# A minibinder on the surface of a flavin reductase family protein

The surface this binder covers belongs to a flavin reductase family protein from the Terrabacteria group. At its center, a short helix and the loop after it expose a tyrosine, alanines and a valine. Arginines and lysines border this nonpolar patch, and an acidic loop lies to one side.

The target sequence is: MALREISTKELTLNPFEKIGEGWMLITAGDESRFNTMTASWGALGVIWGAPTATCYIRKSRFTKEFVDASERFTLSFYDDSRHRTLAYLGAVSGRDEDKVAKAGLTPHFVDGTTTFEEAALTLVCRKVGATLLSPETFVDPTIDEKCYGDQDYHDYHTMYLGAIERVLVRA

The starting design, a 77-residue minibinder, is: MSEDELFKGWSDEQLRRIARNNTTRELEELVKYTLVGDLSEEGREAAAEFGRRVARYSKNREAIVEVLEEVLAALEN

Structure prediction before any mutation:
């Protein structure tokens, strides 16, 4: 499948459905080395006057190393027919197996980062900010125990802010 | 590999790793979403068995089994 570029003004999606129910892949790295993970958290909006996306990565996730080391990352979205593919990619670590190959995804390299040919939508993001979400962040004091108390240590998320530079869709 | 095949043939070590590396909430989401959508009968059986095995190794087996059973019951209506 070929990918073509559109503007953010052409996006017609409900982020609560697209992200929260459809999920997405967070991918970083280039042709020499990349990794991906499934995420159900995110936001789309306007920050500092520019189209911006957020994504959230727990300290323990292998993909965090790739996002931290990279100038760019991608957020990619898939048809519902791929939902179990995304479930699989969220359940296993790229440390443990070649999960992209098993999932049947075809890497597509763009702007020094990685997406997949099978994506219905890709947001190419330049990493412009990162902040740890931790007890100092939680105005609601119940969040720590509810969201992080199931673990021996609290595996907090880092929120990444990505300036959306390109929007790629399946042609 | 077909999506039906993604959840077959898991070793106990792989399942323990999945259960250890994910929170109870993440495992609930996982077992729920492996059953959503258009599956063959064989694929549904494999996904349900995957869910039961993951639950066995999780910190909160009962919460995960409850979600699994809830989804399976809904699919029968």
């Amino acid at each position: 499948m070929a990918l073509r570029e559109i503007s953010t003004k052409e996006l017609t999606l409900n982020p609560f459905e697209k992200i929260g129910e459809g999920w997405m892949l967070i991918t970083a790295g280039d042709e020499s080395r990349f990794n991906t993970m499934t995420a159900s958290w995110g936001a789309l909006g306007v920050i500092w006057g520019a189209p911006t996306a957020t994504c959230y990565i727990r300290k323990s996730r292998f993909t965090k190393e790739f996002v931290d080391a990279s100038e760019r990352f991608t957020l990619s979205f898939y048809d519902d027919s791929r939902h179990r593919t995304l479930a699989y990619l969220g359940a296993v670590s790229g440390r443990d197996e070649d999960k992209v190959a098993k999932a049947g995804l075809t890497p597509h390299f763009v702007d020094g980062t990685t997406t997949f040919e099978e994506a219905a939508l890709t947001l190419v993001c330049r990493k412009v900010g990162a902040t740890l979400l931790s007890p100092e962040t939680f105005v609601d004091p119940t969040i720590d125990e509810k969201c992080y108390g199931d673990q021996d240590y609290h595996d907090y998320h880092t929120m990444y802010l990505g300036a959306i530079e390109r929007v790629l869709v399946r042609a | 590999m077909s999506e039906d095949e993604l959840f077959k043939g898991w070793s106990d070590e792989q399942l323990r790793r999945i259960a250890r590396n994910n929170t109870t909430r993440e495992l609930e989401e996982l077992v729920k979403y492996t059953l959503v959508g258009d599956l063959s009968e064989e694929g549904r059986e494999a996904a349900a068995e995957f869910g039961r095995r993951v639950a066995r190794y999780s910190k909160n087996r009962e919460a995960i089994v409850e979600v699994l059973e809830e989804v399976l019951a809904a699919l029968e209506n």

All structures and rankings here come from computation, and none reflects a measured affinity. Each step makes one or two swaps in the current lead, the best design so far, and is compared with it.

## The arginine pair and the polar edges

Step 1 is E26Y. E26, in the binder's second helix, forms salt bridges with target R58 and R61. The variant ranks lower and is set aside. The calculation cannot place it reliably on the target, so its contacts are unknown, but a neutral ring probably cannot replace a carboxylate between positive side chains.

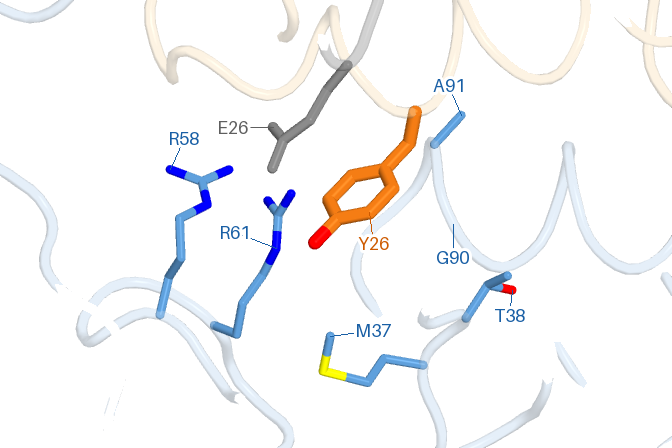
E26Y is laid onto the earlier pose near target R58 and R61, with the old side chain gray, the new one orange and target residues blue. Here and below, any dashes link polar atoms that lie close in one sampled model; the discussion ignores those that don't recur across predictions.

Step 2, T23Y, changes a binder loop residue that rests against target Q151. This design ranks far lower, and threonine stays. Again no dependable pose emerges. The short turn between the binder's helices may lack room for so large a ring.

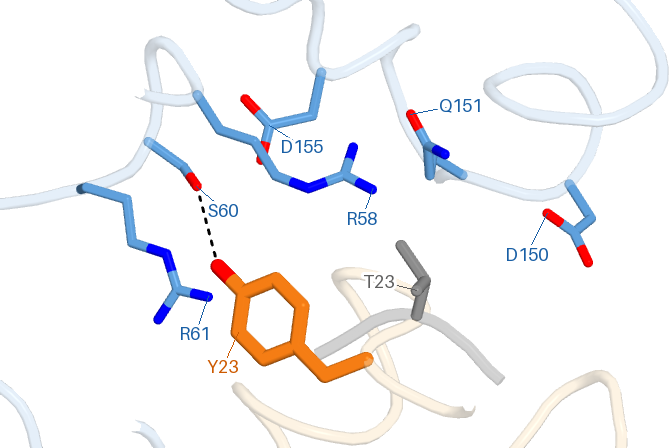
T23Y is shown with target R58, R61, D150 and Q151.

Step 3 makes D38Q in a binder loop, where the aspartate's backbone hydrogen-bonds to target R84. The ranking is essentially unchanged, and the lead keeps D38. Glutamine makes the same bond, although binder E3 loses its packing against target T85. A main-chain contact plausibly cares little which of these side chains is attached.

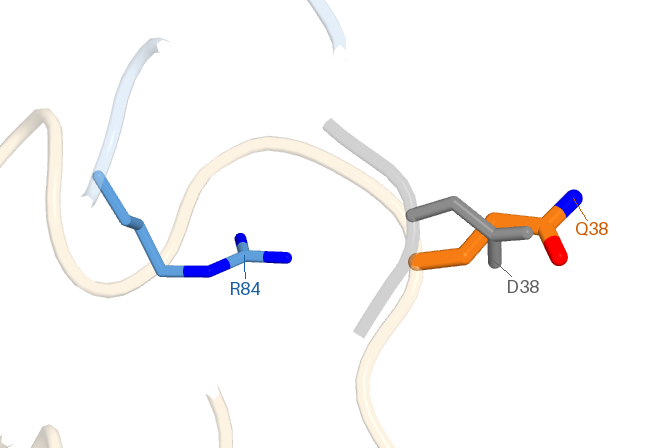
D38Q is shown beside target R84.

## Around the end of the target's central helix

Step 4 is N21R, at the end of the binder's first helix, where the asparagine's backbone bonds to target R58 and R61. The calculation favors the swap, and it becomes the current lead. R21 keeps the backbone bond to R61 and lies against target R61 and S93, while binder Y33 gains contact with target A87. Its longer reach seems to outweigh the cost of sitting near the positive charges of target R61 and K99.

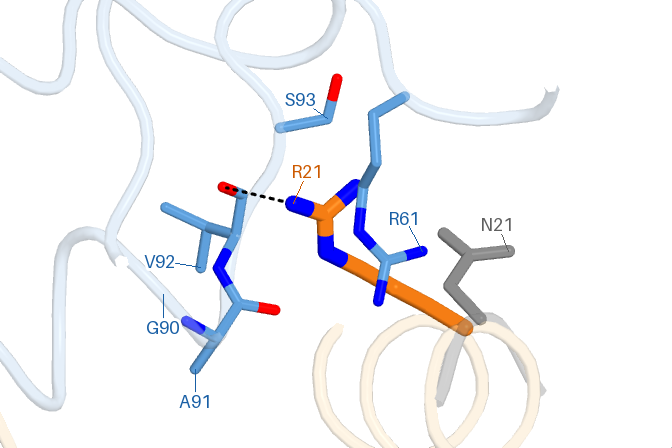
N21R is shown with target R61 and the stretch from G90 to S93.

Step 5 combines R21F+L30Y, replacing that arginine and a second-helix leucine that touches target A87 and A91. The pair ranks lower and is dropped. F21 retains only the backbone bond to target R61. Y30 reaches target W23 and G90 as well as both alanines and bonds to the G90 backbone, but binder F7 loses target A87. Losing the arginine's packing or crowding the helix could each be responsible, and the tyrosine's extra contacts do not rescue the design.

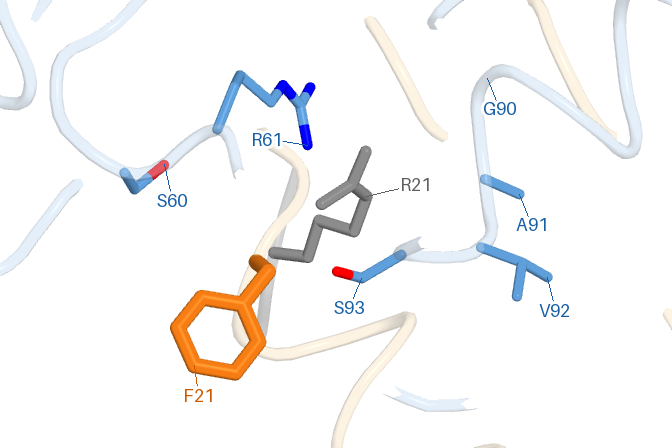
R21F is shown with target S60, R61, A91 and S93.

Step 6 is I18L+L35K. Binder I18, in the first helix, sits against target A91 and V92, while L35, in the second, only grazes target R84. The calculation strongly disfavors the pair, leaving the lead as it is. No trustworthy pose is available. Leucine's different branching may fit poorly, or lysine may be repelled by R84.

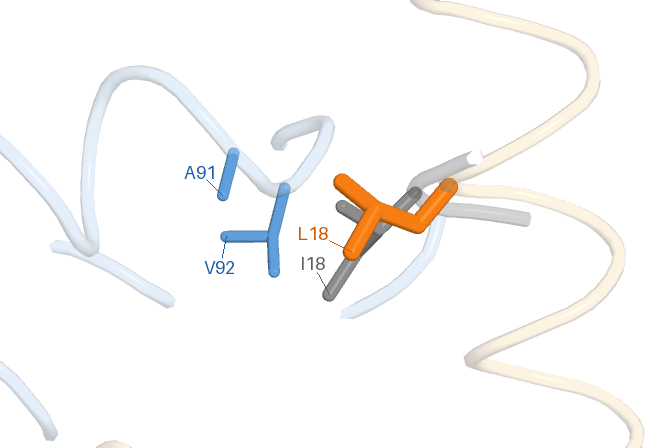
I18L is shown beside target A91 and V92.

Step 7 brings W10F+T34A. Binder loop residue W10 covers target Y88 and V92, and T34, in the second helix, bonds through its backbone to target R84. This variant ranks higher, and both swaps carry forward. F10 and A34 preserve those contacts. The backbones of binder L6 and K8 gain bonds to target K102, while a few bonds go, including binder N22's to target R61. A smaller ring may let the opening loop settle closer, though neither swap can be credited alone.

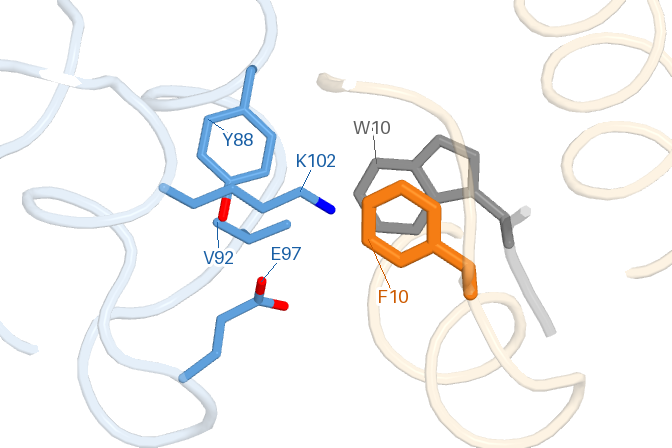
W10F is shown with target Y88, V92, E97 and K102.

## The second helix and its neighbors

Step 8, E26R+E29Q, alters the binder glutamate that pairs with target R58 and R61 and another that leans on target W23. The design is disfavored and is not kept. Q29 still touches W23, but R26 trades the salt bridges for a bond to the backbone of target T38, and binder R21 loses its packing against target A91. Reversing the charge beside the arginine pair is the likelier cause, in keeping with step 1.

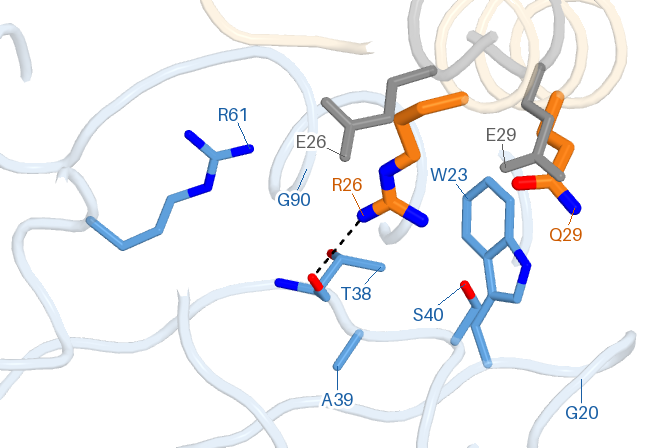
E26R+E29Q is shown with target W23, T38 and R61.

Step 9 is M1V+L30I. The binder's first residue lies against target K102, and L30 against target A87 and A91. The result ranks far higher and becomes the current lead. V1 keeps its contact and adds a backbone-to-backbone hydrogen bond with K102, as binder K8 gives up its bond there. I30 touches only target A91. These branched side chains may seat the binder more snugly, but such modest contact changes do not explain the size of the gain or show which swap supplies it.

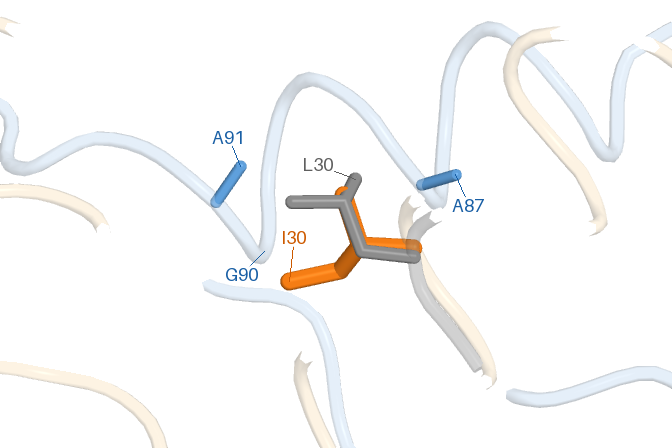
L30I is shown with target A87, G90 and A91.

Step 10 makes R21L+I30R. In the current lead, R21 lies along target R61, A91, V92 and S93 and hydrogen-bonds to the backbone of G90, A91 and V92; I30 meets A91. The pair ranks far lower and is discarded. L21 makes only backbone bonds, to target R61 and Q151, while R30 spreads over target A87, G90 and A91. Leucine's side chain cannot donate hydrogen bonds, and R30 brings charge onto a nonpolar patch, so both may contribute.

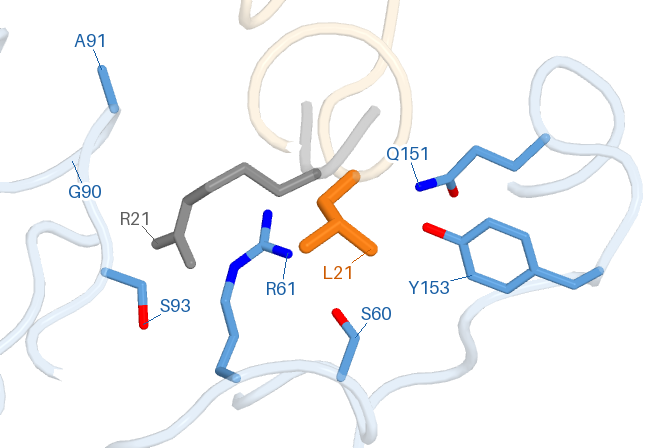
R21L is shown with target R61, G90, A91, S93 and Q151.

## The binder's loops on either flank

Step 11 is L6F+L35Y. Binder L6 nestles among target T85, Y88 and K102, with a backbone bond to K102, while L35 brushes target R84. The calculation strongly disfavors this design, so both leucines remain. F6 shifts to target A87 and Y88, and Y35 finds no lasting partner. Binder V1 loses its bond to K102, and binder E3 its salt bridge with R84. The bulkier ring probably displaces the opening loop, though Y35 may share the blame.

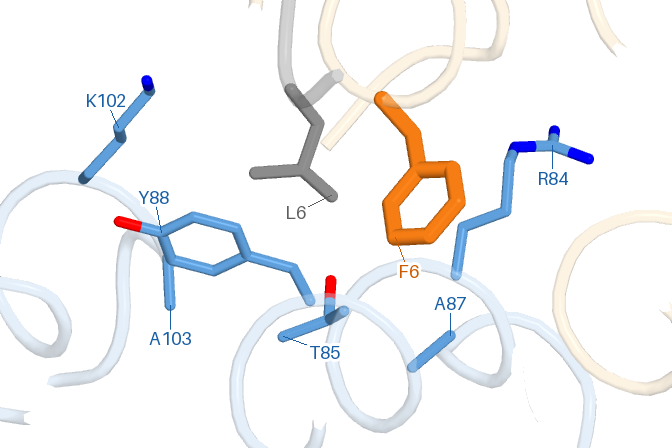
L6F is shown with target T85, A87, Y88 and K102.

Step 12 pairs R21S+K59Y. Binder R21 holds the target backbone from G90 to V92, and binder loop residue K59 touches target D150, bonds to its backbone and forms a salt bridge with target D152. The variant falls far lower in the ranking and is left behind. Its placement is too uncertain to read contacts from. Serine is probably too short to stand in for arginine, and tyrosine lacks the charge that suits the acidic loop.

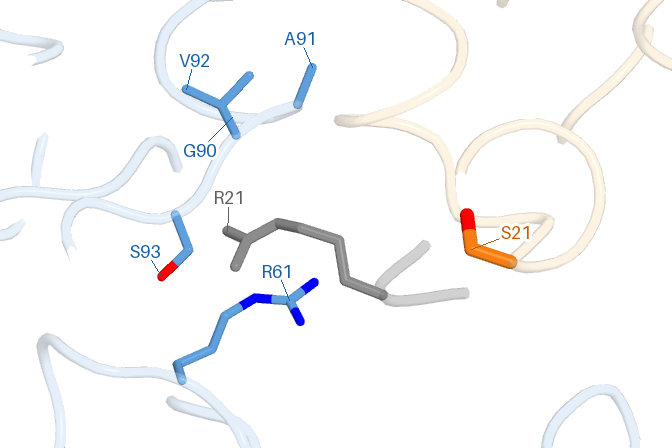
R21S is laid onto the earlier pose beside target R61 and G90 through S93.

Step 13, F7A+K59R, changes the same lysine and a binder loop phenylalanine that covers target R84, A87 and Y88. It ranks far lower, and neither swap is kept. A7 has no persistent contact, R59 only skims target D150 and Q151, and the opening loop loses backbone bonds to target K102 and R84. Removing the ring likely loosens that loop, while positive charge alone appears insufficient to reproduce lysine's fit.

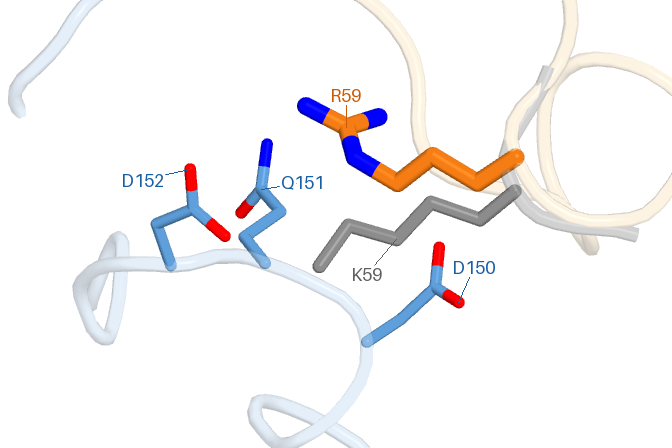
K59R is shown with target D150, Q151 and D152.

## The positive rim at target R84 and K102

Step 14 is A34E, at a second-helix position whose backbone bonds to target R84. The swap ranks lower, so alanine stays. E34 keeps that bond but forms no salt bridge. The contacts leave the drop unexplained; one possibility is that the carboxylate loses water without gaining a partner.

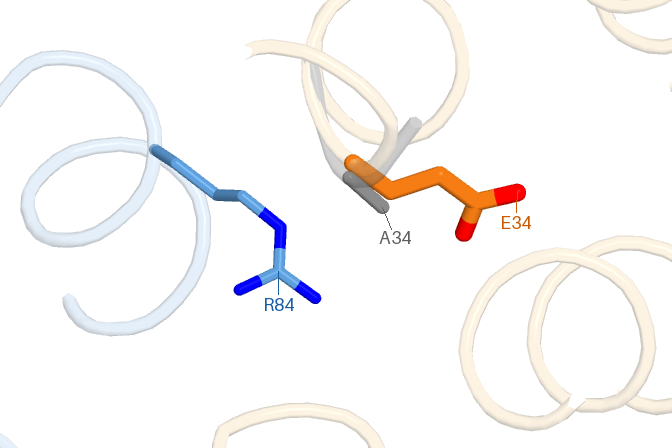
A34E is shown beside target R84.

Step 15 makes E3I+L35V. Binder loop residue E3 has a backbone bond and a salt bridge to target R84, which L35 touches lightly. The ranking stays about level, and the lead is retained. I3 keeps the backbone bond and V35 remains marginal. The salt bridge therefore looks dispensable, unless the valine offsets its loss.

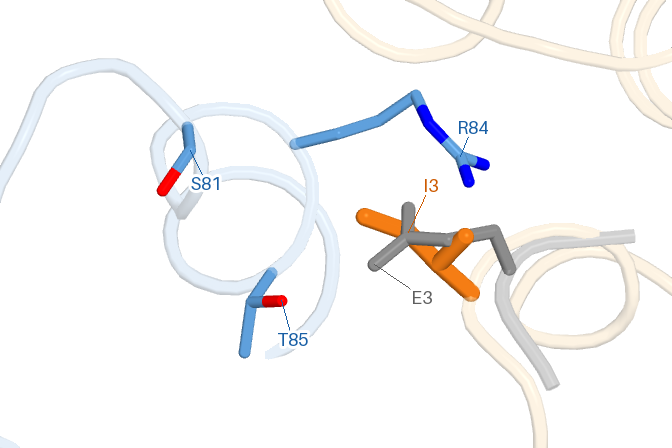
E3I is shown with target S81, R84 and T85.

Step 16 is V1W+E26K. Binder V1 touches and bonds to target K102, and E26 pairs with target R58 and R61. The calculation disfavors the combination, and the lead stands. W1 makes no consistent contact, and K26 merely grazes target S40, although binder K8 regains its bond to K102. Either lost attachment could matter, and the result agrees with the other replacements of E26.

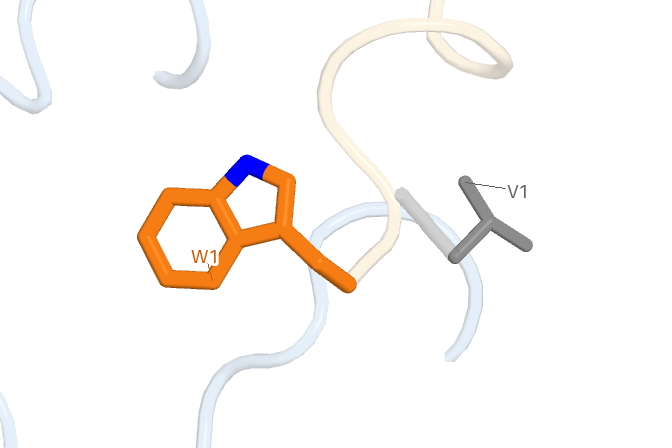
V1W is shown with the old binder laid onto the new pose and no target residue near enough to draw.

## The whole interface

The best design overall is the lead from step 9, carrying M1V+W10F+N21R+L30I+T34A. It ranks far higher than the start, and its interface is predicted with confidence.

Its sequence is: VSEDELFKGFSDEQLRRIARRNTTRELEEIVKYALVGDLSEEGREAAAEFGRRVARYSKNREAIVEVLEEVLAALEN

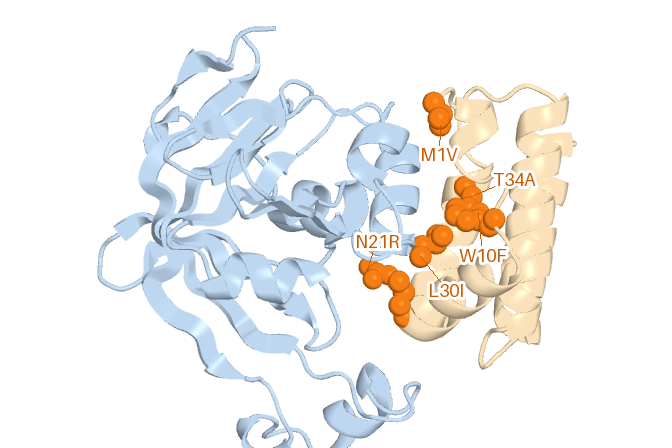
The final complex shows the target in pale blue and the binder in pale orange, with side chains that differ from the start as orange spheres.

Over the target's central patch of A87, Y88, A91 and V92, the predictions favor closely fitted nonpolar side chains: binder L6, F7, F10, I18 and I30, with V1 and L6 holding target K102 through their backbones. These preferences come from paired swaps, so they describe a combination more surely than any single residue.

Around that patch, the predictions favor a long hydrogen-bond donor, arginine, at binder position 21 to reach the target backbone from G90 to V92. They also favor glutamate at 26 facing target R58 and R61 and, less directly, lysine at 59 facing target D150 and D152. Target R84 is held largely by binder backbone, and I3, V35 and Q38 are tolerated there.

The rankings argue against removing the negative charge at binder position 26, placing tyrosine at 23, or adding glutamate at 34 simply because an arginine is near. With the caution due to paired swaps, they also discourage replacing R21, shrinking F7, putting large rings at 1, 6 or 30, and bringing charge onto the nonpolar center.